Side-chain swaps in an antibody Fv against a DUF2470 protein

The target is a DUF2470 domain-containing protein from Gammaproteobacteria, possibly a single domain of it: MAISQEHLAGIISHMNDDHEDALVLYAHAFVDRKDVTSAKLVDLDRDTITLELADGERLIVPVTAPIETAGDAHKVLVAMVKQGREKLAS

The starting antibody Fv is: VH: QVQLQQSGAELARPGASVKLSCKATGYDLTKYILQWVKQRPGQGMEWIGAIDAGFEVIRYTQKFKGKATLTADKSSSTAFMQLRSLASEDSAVYYCARLSYINGKSALDYWGQGTTLTVSS VL: QAVVTQESALTTSPGETVTLTCRSSTGAVTEANKANWVQEKPDHLFTGLIGGTSFRLPGVPARFSGSLIGDKAALTITGAQTEDEAIYFCALRYGPHLVFGGGTKLTVL

Structure prediction before any mutation:
Amino acid sequence: MAISQEHLAGIISHMNDDHEDALVLYAHAFVDRKDVTSAKLVDLDRDTITLELADGERLIVPVTAPIETAGDAHKVLVAMVKQGREKLAS
Amino acid sequence: QVQLQQSGAELARPGASVKLSCKATGYDLTKYILQWVKQRPGQGMEWIGAIDAGFEVIRYTQKFKGKATLTADKSSSTAFMQLRSLASEDSAVYYCARLSYINGKSALDYWGQGTTLTVSS
Amino acid sequence: QAVVTQESALTTSPGETVTLTCRSSTGAVTEANKANWVQEKPDHLFTGLIGGTSFRLPGVPARFSGSLIGDKAALTITGAQTEDEAIYFCALRYGPHLVFGGGTKLTVL
């Protein structure tokens, strides 16, 4: 299964334009990179998202549920905000 | 057939509060950001803020922090804007508009019909 | 605070090409600003035309196109029609924030 290039571009644009705070949260919560203050989404697949940091470093972050469709991507990324907040609060 | 249906005209006194609504049909309110915009006669458009009901993110222009409160009710597919401490400068037409990503391009694709608010003493 | 500036008014004739512009006080308009163009017709009827600088929304006539020209975003109407007489707003993104221009009143005589 593959997300079309059009849908992938939409997801990437939406996250980068509107939800950079979520991307930073994912770096903090799921790969323990609390030094990250800025990030862009550059790719995603079934099991991971790829962030690009301000210095150009690429950071791979595991997703918490598989992404099979464009609808899954939105649902998983929304859920990861809640999950990340809970993880950092503990 | 995406539609944004706004509540009817409002007449209010100075100092009161009003809650305007924007009912979304034809799409899932939680999957798109909804923008709120103010237009006064003879003036341009002012962006008030935006609500993302899915990610639970709300943003305001500095001028409207403390003046406007954006909320959404997912079960009724309706977004709301409350304006407090009404004054004459709050008399305007208020719009909700959907922000979408079509082919990766950000677009204000659907607009509500507007709600006219008149604040008079 | 960014200020977005448009021509106050432009006049054209049916069949002519007219270009409306949208300038940012912060510098050159780029693809990052995701320029949007919206048409207002009488009785507050708003219709989205262009998103993401150049993407024409479904149902919008092909005579409308968006681009970057020099430091500005531009809406070009190729072969203007009398029904194109309207007010045109541009909106620019600055991160999660949106700023509208003052609008251009287009008269088609």

The site is mostly helical. One side runs from target E6 through S13 and H14 to the acidic pair D17 and D18, followed by H19 in a loop. The other includes G71, H74, K75 and the hydrophobic L77, V78 and V81. Antibody residues carry the label VH or VL, and unlabelled residues belong to the target. Numbering is sequential along each chain.

All structures and outcomes here come from a structural model, so they are plausible predictions that no measurement has checked. Each mutant is built from and compared with the current lead, the best design up to that point.

Mutant 1. What does VH D52K/F55M/G104Y, in CDR-H2 and CDR-H3, do to the starting design? Result: It is far less likely to bind, by the model, and is dropped. In the lead, VH D52 hydrogen-bonds to H19, VH F55 lies against M15, H19, L77, V78 and V81, and the VH G104 backbone bonds to S13. The mutant cannot be placed reliably, so its contacts are unknown. Reversing a charge, removing a ring and adding bulk could each be responsible.

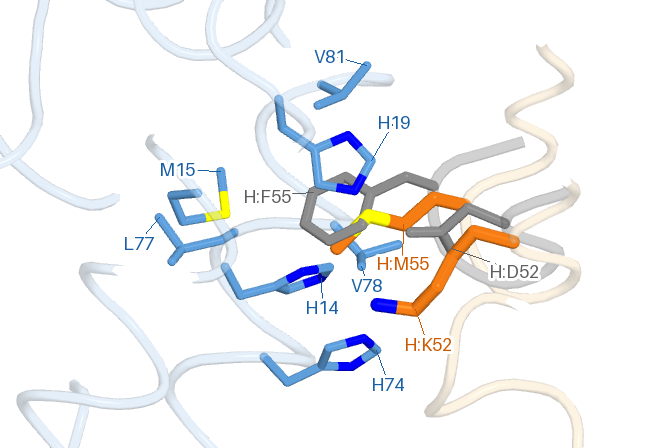
VH D52K/F55M laid onto the earlier design's pose near M15, H19, L77, V78 and V81, with old side chains gray, new ones orange and target residues blue. Only one of the repeated predictions is pictured each time, with dashes for its possible hydrogen bonds; the description keeps to bonds found in a majority of the models.

Mutant 2. How does VL R93K, in CDR-L3, compare? Result: Computed binding goes up, and this mutant becomes the current lead. Arginine and lysine both form a salt bridge with D18, so the contacts do not explain the gain. The smaller charged tip of lysine may simply fit better here.

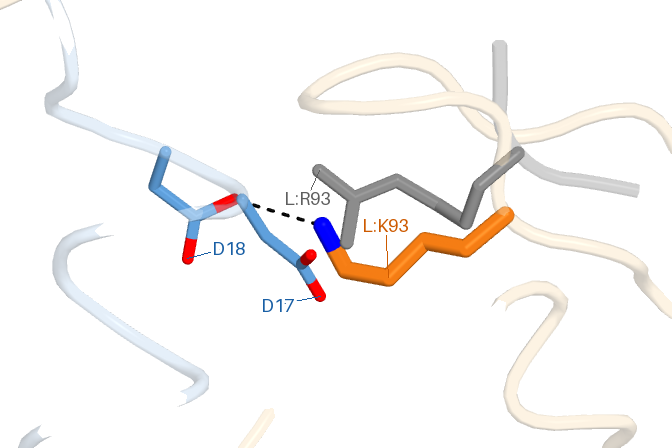
VL R93K beside target D17 and D18.

Mutant 3. What follows from VH Y101N/G104D in CDR-H3? Result: The pair is predicted to be harmful and is not kept. VH Y101 rests on G10, S13 and H14 and hydrogen-bonds to D17 and D18, whereas the shorter asparagine contacts only H14. VH D104 meets A9 and VL K34 gains a bond to S13. Losing the tyrosine's reach is a plausible cause, though an extra acid near an acidic helix could also contribute.

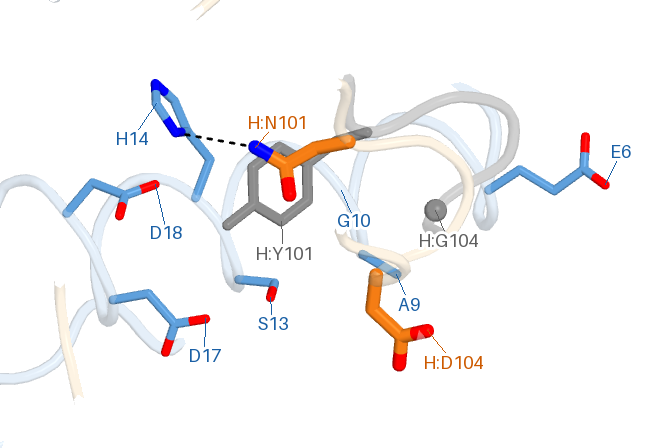
VH Y101N/G104D with target A9, G10, S13, H14, D17 and D18.

Mutant 4. How does VH T30S/K31G in CDR-H1 fare together with VL P96G in CDR-L3? Result: It ranks lower, and the lead stands. VH T30 makes a backbone hydrogen bond to H74 and VH K31 leans on the same residue, but their replacements only graze it. VL G96 gains a backbone bond to D17. Thinner coverage of H74, or the flexibility of the added glycines, may outweigh that bond.

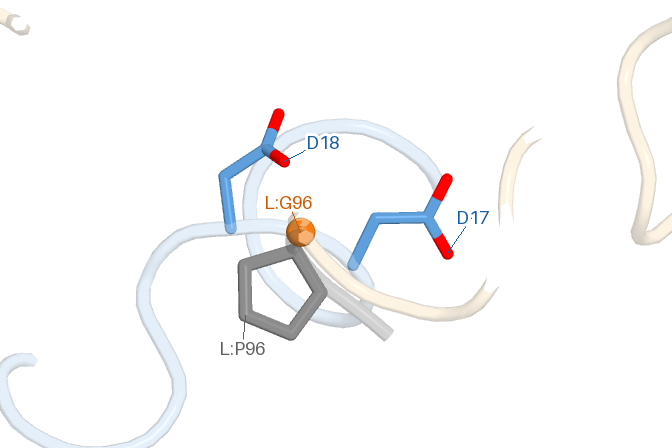
VL P96G near target D17 and D18.

Mutant 5. What about VL K34D in CDR-L1? Result: This swap is expected to reduce affinity and is set aside. The lysine's salt bridge with D17 gives way to a close approach between negative charges. VL K93 picks up a bridge to D17, but apparently not enough to offset the repulsion.

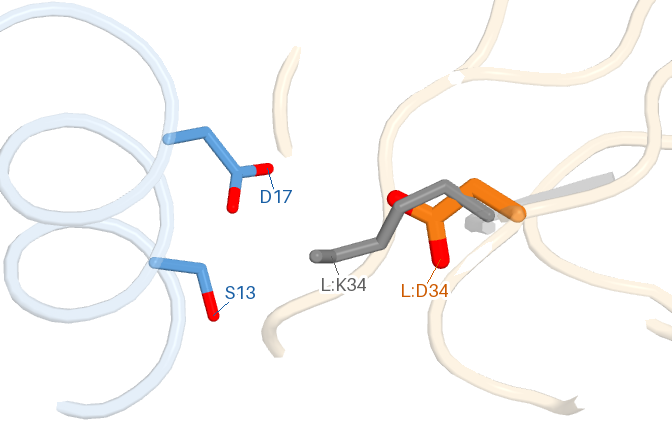
VL K34D with target S13 and D17.

Mutant 6. What does VH T30S do alone? Result: It is predicted to be harmless but no help, so threonine stays. The backbone bond to H74 fades to a slight touch without evident cost. This suggests that mutant 4 suffers mainly from VH K31G, VL P96G or both.

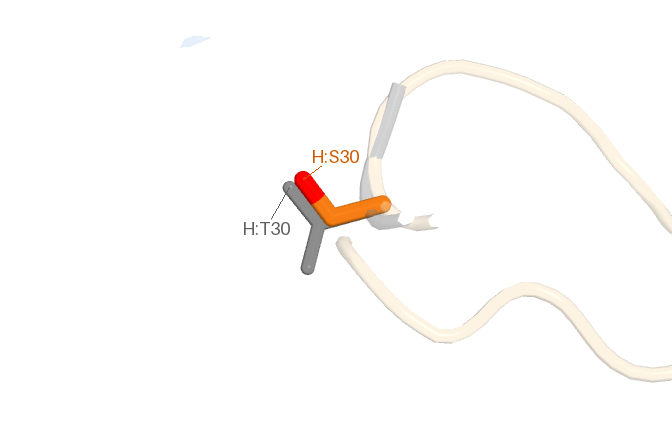
VH T30S, with no target residue close enough to be drawn.

Mutant 7. Where does VH Y101R rank? Result: Computed binding drops sharply, and the swap is discarded. Arginine might seem a natural partner for D17 and D18, yet it contacts only H14, giving up the tyrosine's bonds to both acids and its packing on G10 and S13. New links elsewhere, VH E56 to R85 and VL K34 to S13, do not compensate. The position seems to need a flat ring that lies along the helix and presents a hydroxyl to the acids.

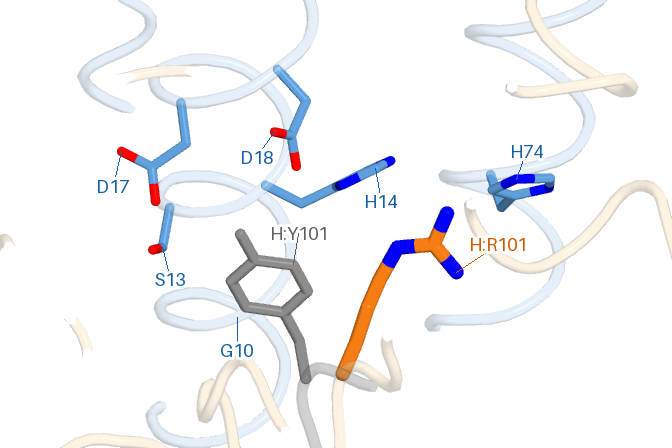
VH Y101R with target G10, S13, H14, D17 and D18.

Mutant 8. What is the effect of VH R59Y in CDR-H2? Result: It ranks about level with the lead, which is retained. Tyrosine preserves the hydrogen bond to the D18 backbone but loses the arginine's salt bridge with D21. That bridge appears to be dispensable.

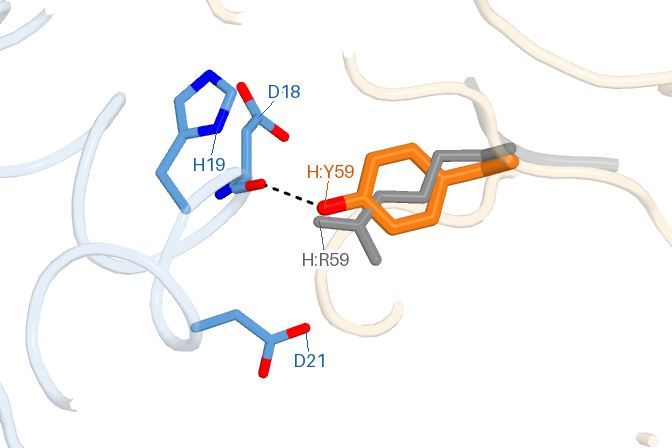
VH R59Y near target D18, H19 and D21.

Mutant 9. And VH T30R, in CDR-H1? Result: Computed binding is essentially unchanged, and the swap is not adopted. As with serine, the backbone bond to H74 dwindles to a marginal contact. Since both a small and a long side chain are tolerated, this position probably contributes little.

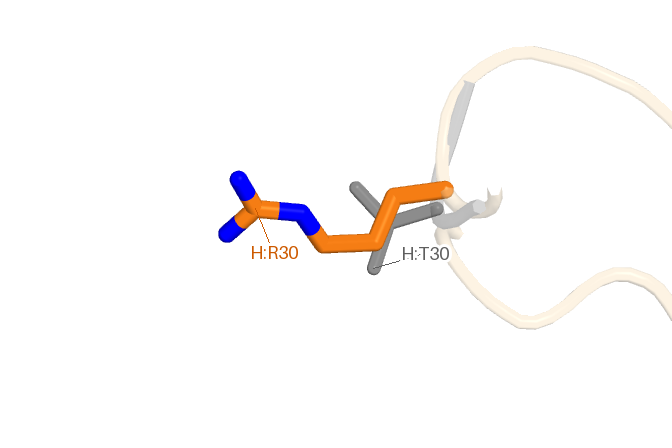
VH T30R, with no target residue within drawing range.

Mutant 10. What happens with VH K31Y, one residue along? Result: The swap is expected to enhance affinity and joins the current lead. Lysine touches H74, while tyrosine covers G71 as well. A glycine leaves the helix surface exposed, and a broad side chain can plausibly settle onto it.

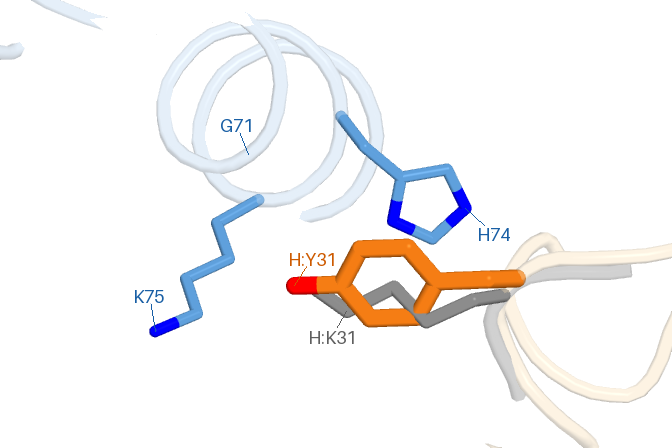
VH K31Y with target G71, H74 and K75.

Mutant 11. How does VH F55Q/Y101S, in CDR-H2 and CDR-H3, perform? Result: It is predicted to be very harmful and goes no further. The model finds no trustworthy placement. Polar side chains replace both the ring on the hydrophobic patch around L77 and the ring along G10 to H14. This probably removes much of the interface's packing, though the share of each swap is unknown.

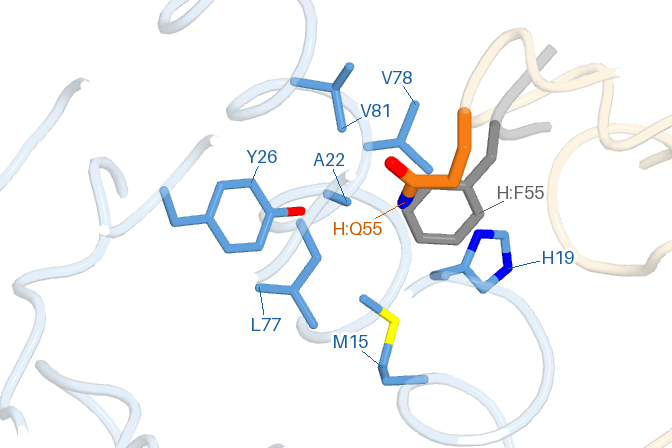
VH F55Q with target M15, H19, L77, V78 and V81.

Mutant 12. What comes of VH N103H/G104M with VL G95L, in the two CDR3 loops? Result: The mutant ranks far lower, leaving the lead in place. VH H103 largely loses the asparagine's contact with E6, and VH M104 meets A9 but lacks the glycine's backbone bond to S13. VL L95 presses a nonpolar side chain against charged D17, while VL K34 gains a bond to S13. Added bulk may disturb the loops, but no single swap can be blamed.

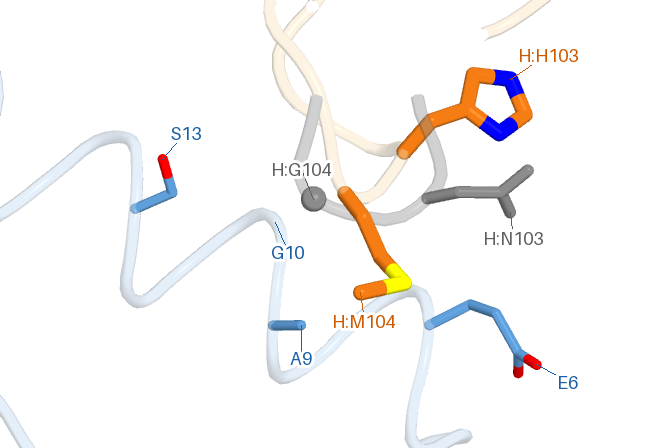
VH N103H/G104M with target E6, A9, G10 and S13.

Mutant 13. What does the model make of VH T30S/D52G with VL K93E? Result: This combination is much less likely to bind, by the model, and is rejected. The antibody adopts a different pose. VH D52 no longer holds H19, and the VL K93 bridge to D18 is gone. Instead, VL E93 pairs with R46 close to the like-charged D47, VH S30 bonds to Q83, and VH G52 brushes T64 to P66. As VH T30S is neutral alone, the other swaps are the likelier causes.

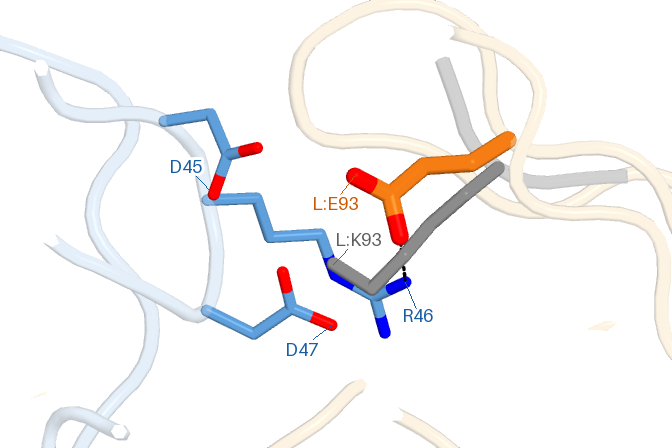
VL K93E with target D45, R46 and D47, the old binder laid onto the new pose.

Mutant 14. How does VH N103G pair with VL K34H? Result: Together they are predicted to be helpful, and both enter the current lead. VH G103 trades side-chain packing on E6 for a backbone-to-backbone hydrogen bond with it. VL H34 replaces the salt bridge to D17 with a hydrogen bond, and VH Y101 now also rests on D18. Neither swap is tested alone, but alongside mutant 5 this suggests that VL 34 can do without a positive charge if it can still donate a bond to D17.

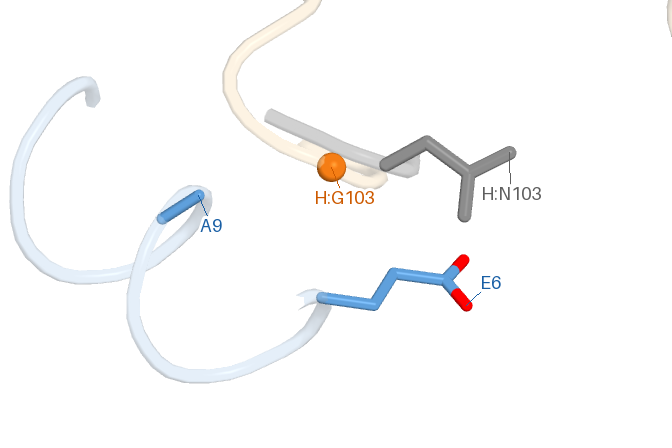
VH N103G near target E6 and A9.

Mutant 15. What does VH Y31R/G104R/K105E, in CDR-H1 and CDR-H3, bring? Result: It ranks higher and takes over as the current lead. VH R31 still covers G71 and H74, despite the like charge of K75 nearby. VH R104 adds packing on A9 and keeps the backbone bond to S13, which the aspartate and methionine variants lack. Neither lysine nor glutamate at VH 105 makes a steady target contact. VL K93 now bridges D17 as well as D18, while VH Y101 loses its bond to D17 and its packing on D18. The credit cannot be divided among the swaps.

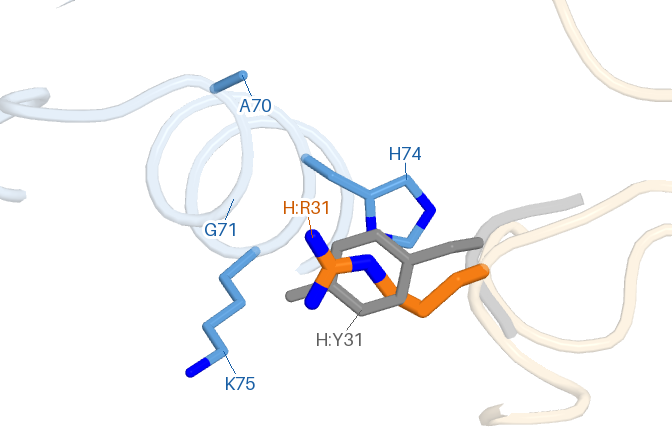
VH Y31R with target G71, H74 and K75.

The best design overall is mutant 15, which differs from the start by VH K31R/N103G/G104R/K105E and VL K34H/R93K. It ranks far above the start, and its predicted interface is confident. Its sequence is: VH: QVQLQQSGAELARPGASVKLSCKATGYDLTRYILQWVKQRPGQGMEWIGAIDAGFEVIRYTQKFKGKATLTADKSSSTAFMQLRSLASEDSAVYYCARLSYIGRESALDYWGQGTTLTVSS VL: QAVVTQESALTTSPGETVTLTCRSSTGAVTEANHANWVQEKPDHLFTGLIGGTSFRLPGVPARFSGSLIGDKAALTITGAQTEDEAIYFCALKYGPHLVFGGGTKLTVL

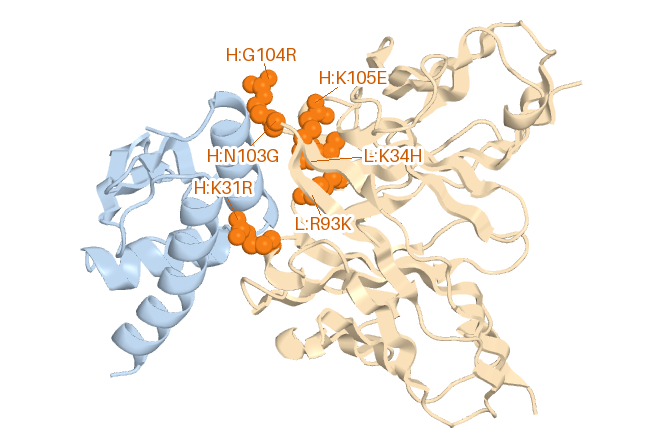
The whole final complex, with the target pale blue, the binder pale orange and side chains that differ from the start as orange spheres.

What does this target want from a binder? The predictions favor tyrosine at VH 101, lying along G10, S13 and H14 and bonding to D18. They also favor keeping VH F55 on the patch formed by M15, L77, V78 and V81, and VH D52 on H19, although these two are only changed in combination with other swaps. The acids D17 and D18 are best met by positive charges or hydrogen-bond donors, such as lysine at VL 93 and histidine or lysine at VL 34.

Toward the edges, the model prefers a large side chain at VH 31 that spans G71 and H74. Glycine at VH 103 and arginine at VH 104 appear in improved designs, with backbone bonds to the first helix, but neither is tested alone. VH 30 and VH 59 tolerate the swaps tried. The predictions argue against acids facing D17 and D18, against replacing the central aromatic rings, and against assuming that a positive charge near an acid can make up for lost shape.